The target is a DUF2007 domain-containing protein from Sphingomonadales.

Target sequence: MPLVELSRYYDRFAADVARSRLEAEGIGAVLFDTEVWAGMGMLMPVRLMVLDEDADAARTLLETSA

Starting binder, a nanobody numbered sequentially along its chain: QVQLQESGGGLVQAGGSLRLSCATSTHLSSIFIIAWFRQAPGKEREFVAVLVLKYGETDYANSVKNRFTISRDNAKNTVYLQMNSLKPEDTAVYYCAASNRPYVSRRPSYYDNWGQGTQVTVSS

A model of the two together, with the target as the first chain:
């Protein structure tokens, strides 16, 4: 099953909070900090990744806690 | 604390192939991420490929995409890097690295455990 991007965070603590919320509800999640702008030195967002099959449930869970 | 040992490096002509091995001291199920990095003389250690073991998800540096493939053999506690269509620019010491955090990074400083490296030399 491929991982899909659920959301992006420029705050790594916020990303880990979101990941932890999903894990607490049994939704596996992983953070991808793999974007780099060559020659810019800018910080790139962290991507919150979930299984494609879990994306709708994950999105609903994160939206209802906002 | 997982121990990692790379092997399979050597001298190869441009256009050739090599398969690198990263043997782990623990079962692969106990490791979240294995990544390959490389370091050419006078350059910083650079990301090559990553395998998220739990999900089978992979990612590659643009410079090696479609030429390199990362894979695993659970029975042998080994992760592989198949390197095809090798170029002189691929010449480097190749390192495997591991992390147990659910956080995938291309930055070497993120990884806790490293092998000693294996030399790959691609001659023209």
């Amino acid at each position: 099953m491929p991982l899909v991007e659920l959301s992006r965070y420029y705050d790594r603590f916020a990303a880990d909070v979101a990941r932890s919320r999903l894990e607490a509800e049994g939704i596996g999640a992983v953070l991808f900090d793999t974007e780099v702008w060559a020659g810019m030195g800018m910080l790139m967002p962290v991507r919150l990744m979930v299984l494609d099959e879990d994306a709708d449930a994950a999105r609903t869970l994160l939206e209802t806690s906002a | 604390q997982v121990q990692l040992q790379e092997s399979g490096g050597g001298l190869v002509q441009a256009g050739g192939s090599l398969r690198l091995s990263c043997a782990t001291s623990t079962h692969l199920s106990s490791i979240f991420i294995i990544a390959w990095f490389r370091q050419a003389p006078g350059k910083e250690r650079e990301f090559v490929a990553v395998l998220v073991l739990k999900y089978g998800e992979t990612d590659y540096a643009n410079s090696v995409k479609n030429r390199f493939t990362i894979s695993r053999d659970n029975a042998k506690n080994t992760v592989y890097l198949q390197m095809n269509s090798l170029k002189p620019e691929d010449t480097a010491v190749y390192y495997c690295a591991a992390s147990n955090r659910p956080y995938v990074s291309r930055r070497p400083s993120y990884y806790d455990n490293w092998g000693q490296g294996t030399q790959v030399t691609v001659s023209s």

All structures and outcomes here are model predictions, untested by experiment.

Q: The binder's Asp59 in CDR2 grazes target Thr34, while its Val104 in CDR3 rests on target Phe32 and forms backbone hydrogen bonds with Leu31 and Asp33. What verdict would you give changing aspartate 59 to glutamine and valine 104 to tyrosine?

A: Very unfavourable; predicted binding drops sharply, and the starting design remains the running best. No reliable pose emerges. Tyrosine may be too bulky where the two backbones pair, though either change could be responsible.

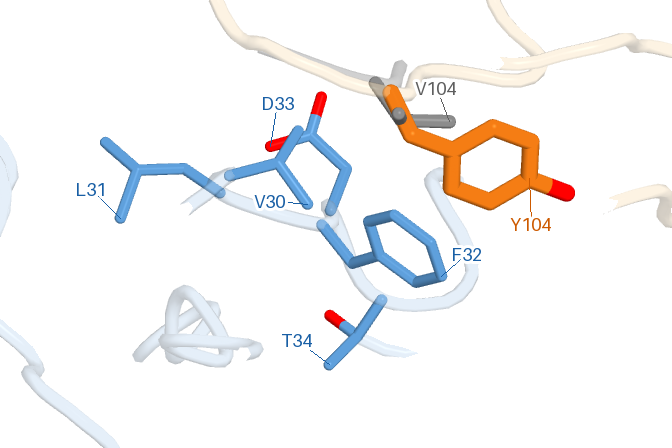
Valine 104 to tyrosine near target Val30 to Thr34, with the old side chain gray, the new one orange and target residues blue. Dashes in these pictures mark polar contacts in a single prediction; the discussion ignores those that don't recur across predictions.

Q: In the binder's CDR3, Ser105 brushes target Asp33, and Arg106 lies against target Thr34 and hydrogen bonds to its backbone. Does changing serine 105 to arginine and arginine 106 to glutamine reduce binding?

A: Yes, predicted binding falls, and both are dropped. Arg105 forms a salt bridge with target Asp33 but approaches the positive Arg12, while Gln106 touches Thr34 without the hydrogen bond. Repulsion may outweigh the new bridge.

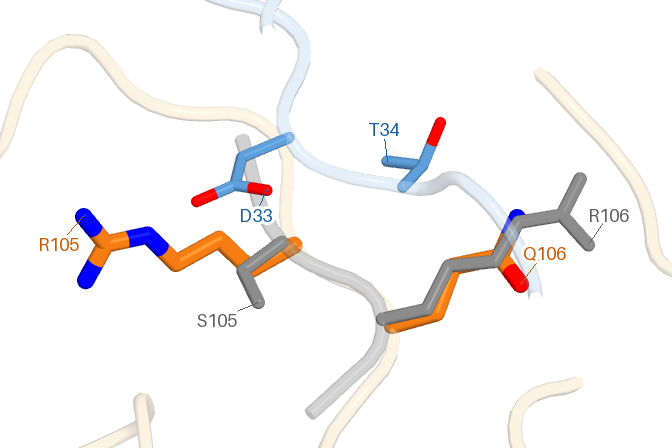
Serine 105 to arginine and arginine 106 to glutamine, beside target Asp33 and Thr34.

Q: Binder Arg106 still has its packing and hydrogen bond with target Thr34. Does arginine 106 to isoleucine do anything to binding at all?

A: Yes, it strengthens predicted binding and gives a new running best. Ile106 gives up the hydrogen bond but packs against both Thr34 and Val36. This target loop seems to reward a branched, nonpolar neighbour.

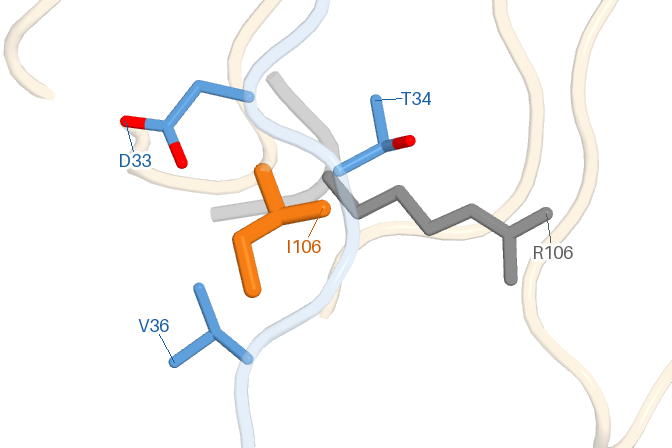
Arginine 106 to isoleucine, with target Asp33, Thr34 and Val36.

Q: Binder Pro102 in CDR3 leans on target Arg19 and pairs its backbone with Leu31; binder Ile106 touches Thr34 and Val36. Is the effect of proline 102 to glutamine plus isoleucine 106 to tyrosine positive, negative or null?

A: Negative for predicted affinity, so neither stays. Gln102 keeps the backbone pairing and hydrogen bonds to Arg19. Tyr106 bonds to the Asp33 backbone and touches Asp33, Thr34 and Glu35, but leaves Val36. The added polar bonds may not repay the lost nonpolar contact.

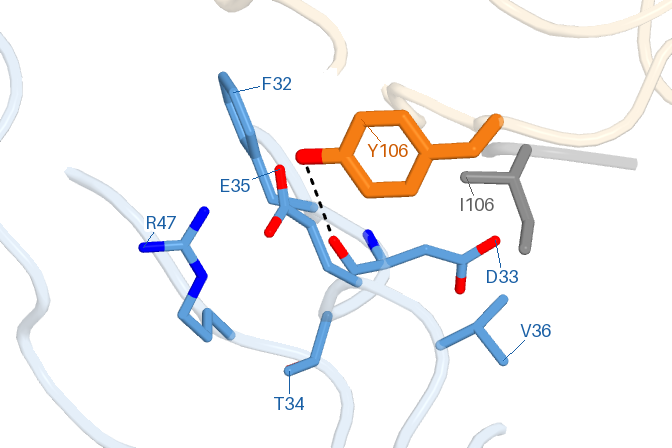
Isoleucine 106 to tyrosine, alongside target Phe32 to Val36 and Arg47.

Q: The binder's Phe32 in CDR1 sits on target Val30, and its Tyr55 in CDR2 covers target Leu3, Val30 and Leu51. How would you judge phenylalanine 32 to tryptophan with tyrosine 55 to leucine?

A: Unfavourable; modelled binding goes down, and the running best stands. Trp32 only skims the target, and Leu55 settles on Gly28, Ala29 and Val30, away from both leucines. The original rings probably cover this hydrophobic patch better.

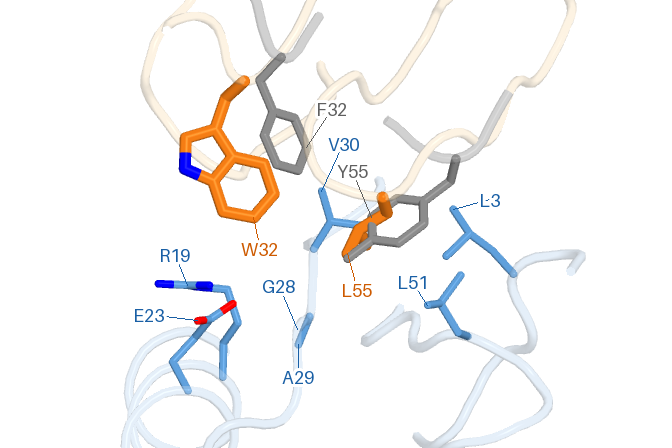
Phenylalanine 32 to tryptophan and tyrosine 55 to leucine, near target Leu3, Arg19, Glu23, Val30 and Leu51.

Q: Binder Ser105 makes only glancing contact with target Asp33. Does serine 105 to glycine reduce binding?

A: Yes, greatly in the prediction, so serine stays. Gly105 grazes Asp33 and Thr34, and binder Tyr110 replaces Tyr103 as a partner of Asp33. These contacts hardly explain so large a loss; glycine may make CDR3 too flexible.

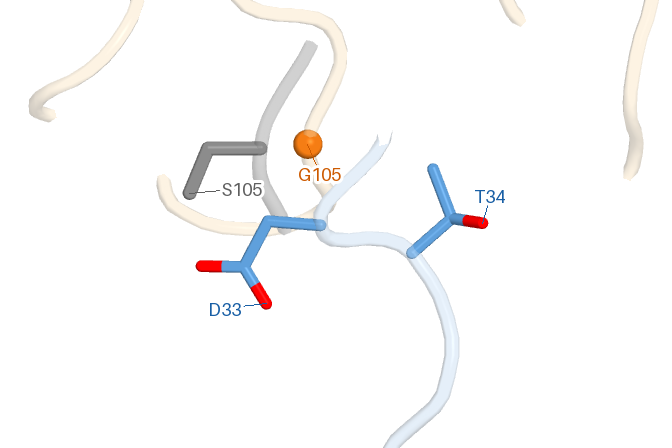
Serine 105 to glycine, next to target Asp33 and Thr34.

Q: Binder Glu57 in CDR2 touches target Leu3 and Phe32. Binder Tyr103 in CDR3 hydrogen bonds to Arg12 and Asp33 and lies on Leu31 and Asp33. Does glutamate 57 to leucine with tyrosine 103 to arginine affect binding at all?

A: Yes, predicted binding weakens severely, and both are discarded. Leu57 touches only Leu3, which binder Tyr55 abandons. Arg103 keeps Leu31 and bridges to target Asp16 and Asp33, but sits near Arg12. Losing the ring and crowding positive charges are plausible costs, though Leu57 may contribute.

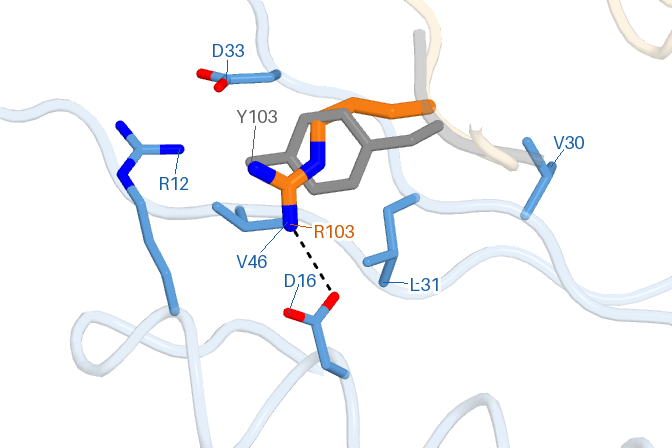
Tyrosine 103 to arginine, among target Arg12, Asp16, Leu31, Asp33 and Val46.

Q: Binder Tyr55 covers target Leu3, Val30 and Leu51, and binder Tyr103 contacts Arg12, Leu31 and Asp33. Is tyrosine 55 to aspartate with tyrosine 103 to arginine positive, negative or null for affinity?

A: Strongly negative as computed, and neither is kept. The binder has no dependable pose. Two aromatic contacts go at once, and aspartate is probably ill suited to a hydrophobic patch.

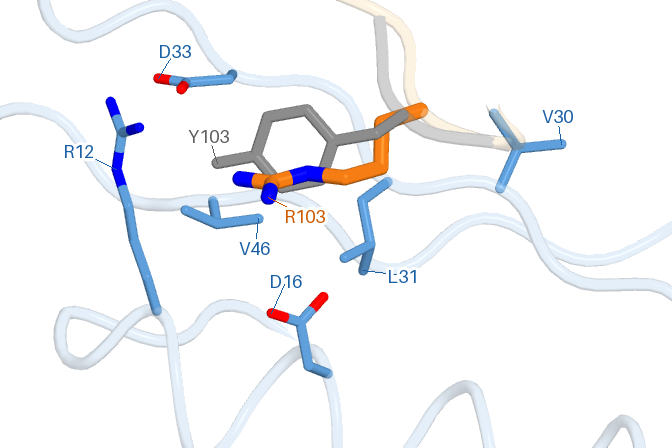
Tyrosine 103 to arginine, shown with target Arg12, Asp16, Val30, Leu31, Asp33 and Val46.

Q: In the binder's CDR2, Val52 rests on target Phe32 and Asp59 now hydrogen bonds to target Thr34. What is your verdict on valine 52 to phenylalanine with aspartate 59 to lysine?

A: Very unfavourable; expected binding plunges, leaving the running best unchanged. The model cannot place the binder with confidence. Phenylalanine may overfill the space, or lysine may be repelled by target Arg47.

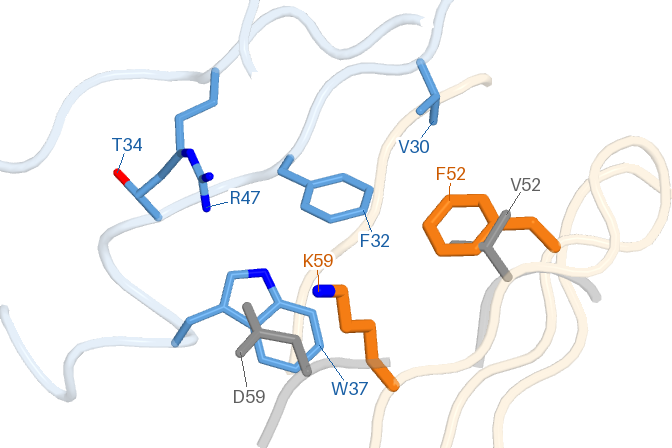
Valine 52 to phenylalanine and aspartate 59 to lysine, near target Val30, Phe32, Thr34, Trp37 and Arg47.

Q: Binder Val104 touches target Phe32 and pairs its backbone with Leu31 and Asp33, while binder Ser105 skims Asp33. Do valine 104 to alanine and serine 105 to aspartate reduce binding?

A: No, predicted binding increases, and both enter the running best. Ala104 keeps valine's contacts. Asp105 forms a salt bridge with target Arg12, despite lying near the negative Asp33. Binder Tyr103 lets go of Asp33, but binder Phe47, Val52 and Asp59 gain packing on Thr34, Val30 and Phe32 respectively. The smaller alanine may allow closer seating, though the credit cannot be divided.

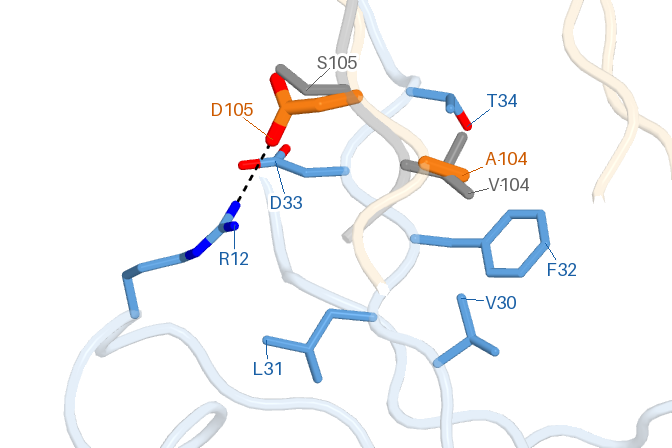
Valine 104 to alanine and serine 105 to aspartate, with target Arg12 and Val30 to Thr34.

Q: Binder Tyr55 lies over target Leu3, Val30 and Leu51. Binder Arg107 in CDR3 has a salt bridge to Asp33, close to the positive Arg12. Does tyrosine 55 to histidine with arginine 107 to glutamate do anything to binding?

A: Yes, it greatly weakens predicted binding, and both are set aside. No trustworthy pose results. Histidine may be too polar for the patch, and glutamate would turn attraction to Asp33 into repulsion.

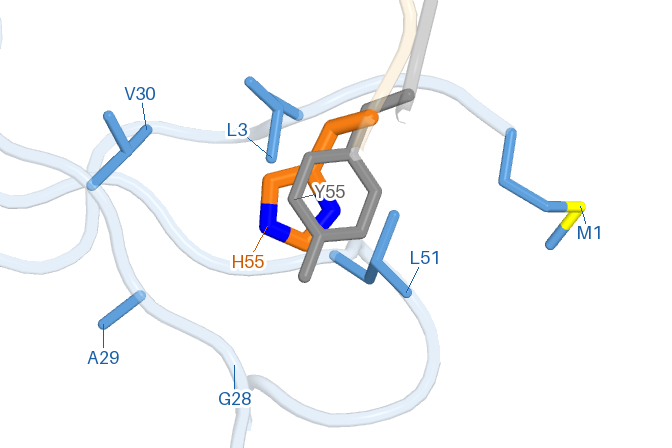
Tyrosine 55 to histidine, near target Met1, Leu3, Gly28 to Val30 and Leu51.

Q: Binder Pro102 touches target Arg19 and pairs with the Leu31 backbone; binder Asp105 bridges to Arg12 beside Asp33. Is the effect of proline 102 to arginine with aspartate 105 to serine positive, negative or null?

A: Positive for predicted affinity, making this the running best. Arg102 retains proline's contacts and adds a salt bridge to Glu23 on the target's helix. The restored Ser105 hydrogen bonds to Asp33, as binder Tyr103 does again. Both the new bridge and relief of repulsion at Asp33 could help.

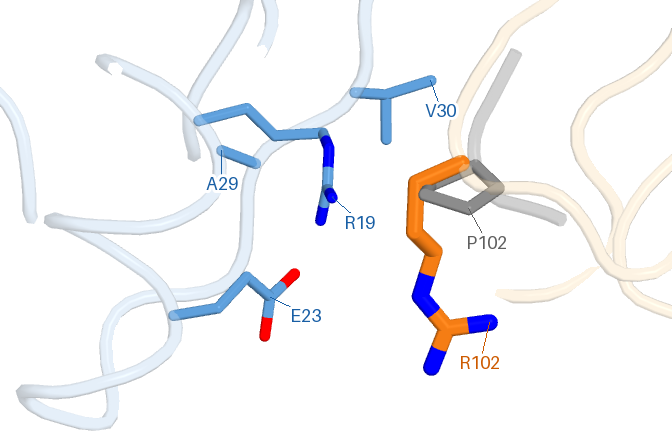
Proline 102 to arginine, facing target Arg19, Glu23, Ala29 and Val30.

Q: Binder Val52 now packs against target Val30 and Phe32. What verdict does valine 52 to leucine deserve?

A: Very unfavourable; modelled binding falls steeply, so valine stays. Leu52 touches the same residues, but binder Asp59 loses its packing on Thr34 and binder Tyr103 its hydrogen bond to Asp33. The longer side chain may nudge a snug interface out of position.

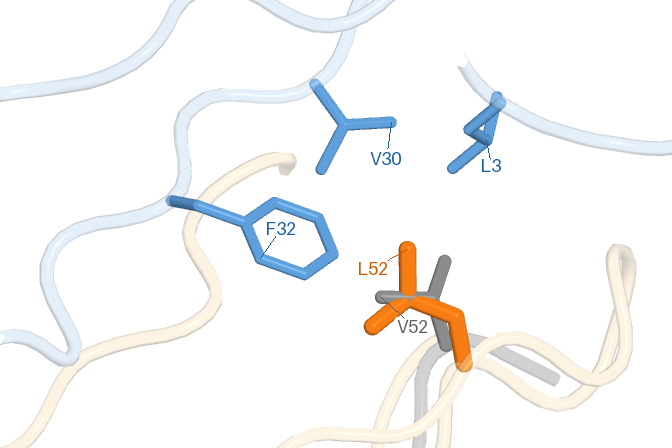
Valine 52 to leucine, against target Leu3, Val30 and Phe32.

Q: Binder Tyr103 packs against target Arg12, Leu31, Asp33 and Val46 and hydrogen bonds to Asp33, while binder Tyr110 in CDR3 brushes Arg12. Do tyrosine 103 to aspartate and tyrosine 110 to arginine reduce binding?

A: Yes, predicted binding drops heavily, and neither is retained. Asp103 has only a salt bridge to Arg12, Arg110 brings like charge near that same residue, and binder Ser105 loses its bond to Asp33. One charge pair probably cannot replace the ring's broad packing.

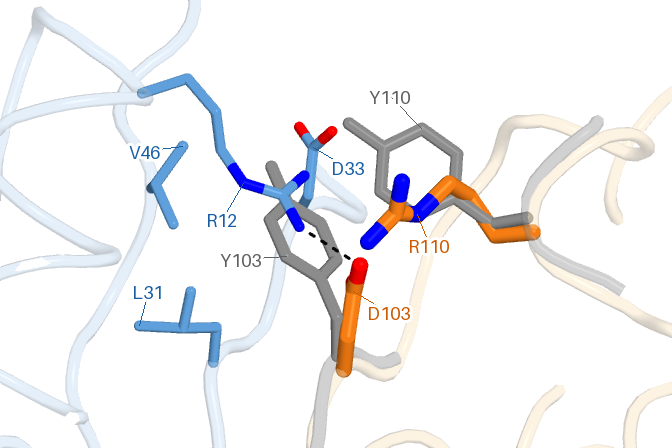
Tyrosine 103 to aspartate and tyrosine 110 to arginine, around target Arg12, Leu31, Asp33 and Val46.

Q: Binder Arg102 lies along target Arg19, bridges to Glu23 and pairs with the Leu31 backbone. Does arginine 102 to glycine affect binding at all?

A: Yes, it weakens predicted binding greatly, so arginine stays. Gly102 keeps only the backbone bond, and binder Tyr103 moves from target Asp33 to Asp16. The helix contacts appear to matter, although glycine's flexibility may add to the loss.

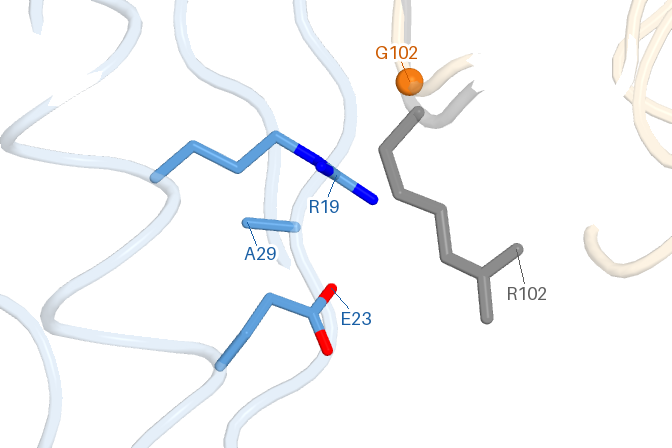
Arginine 102 to glycine, opposite target Arg19, Glu23 and Ala29.

Q: Binder Asp59 touches target Phe32, packs and hydrogen bonds with Thr34, and bridges to Arg47. Binder Tyr103 contacts Arg12, Leu31, Asp33 and Val46. Is aspartate 59 to threonine with tyrosine 103 to histidine positive, negative or null?

A: Negative for computed affinity, and both are dropped. Thr59 merely rests on Thr34. His103 keeps Leu31 and the bond to Asp33 but misses Arg12 and Val46. The lost salt bridge and the smaller ring may each cost something.

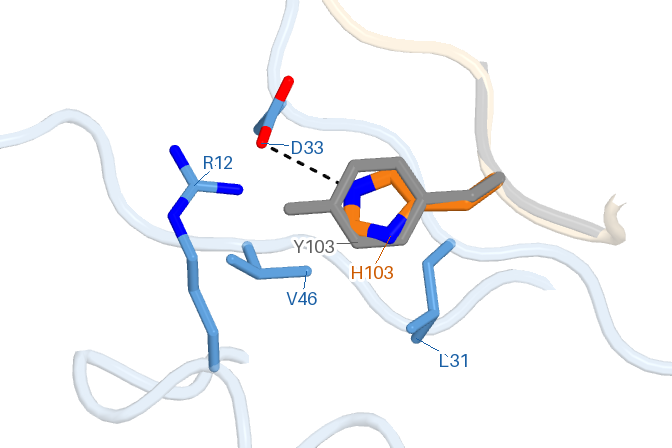
Tyrosine 103 to histidine, among target Arg12, Leu31, Asp33 and Val46.

The best design overall combines proline 102 to arginine, valine 104 to alanine and arginine 106 to isoleucine. It is predicted to bind far better than the starting nanobody, with a confidently modelled interface.

Final sequence: QVQLQESGGGLVQAGGSLRLSCATSTHLSSIFIIAWFRQAPGKEREFVAVLVLKYGETDYANSVKNRFTISRDNAKNTVYLQMNSLKPEDTAVYYCAASNRRYASIRPSYYDNWGQGTQVTVSS

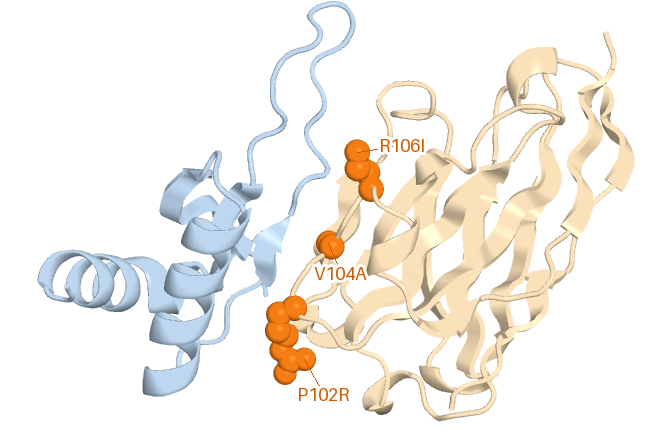
The whole final complex, with the target pale blue, the binder pale orange and side chains that differ from the start as orange spheres.

The predictions favour a binder whose CDR3 backbone, at positions 102 and 104, pairs with target Leu31 and Asp33. Around that anchor they favour arginine at 102 to reach Glu23, tyrosine at 103 across Arg12, Leu31, Asp33 and Val46, and a small residue at 104. Serine at 105 and arginine at 107 engage Asp33, while nonpolar isoleucine at 106 lies on the loop holding Thr34 and Met44.

Outside CDR3, the favoured binder keeps Phe32, a compact Val52 and an aromatic Tyr55 over the target's hydrophobic Leu3, Val30, Phe32 and Leu51, with Glu57 bonding to the Leu3 backbone and Asp59 meeting Arg47.

The clearest things to avoid are glycine at 102 or 105 and leucine at 52, each predicted to be costly alone. Paired changes also argue, less directly, against replacing either tyrosine at 55 or 103, adding bulk at 104, removing the acid at 59, or bringing more positive charge near target Arg12.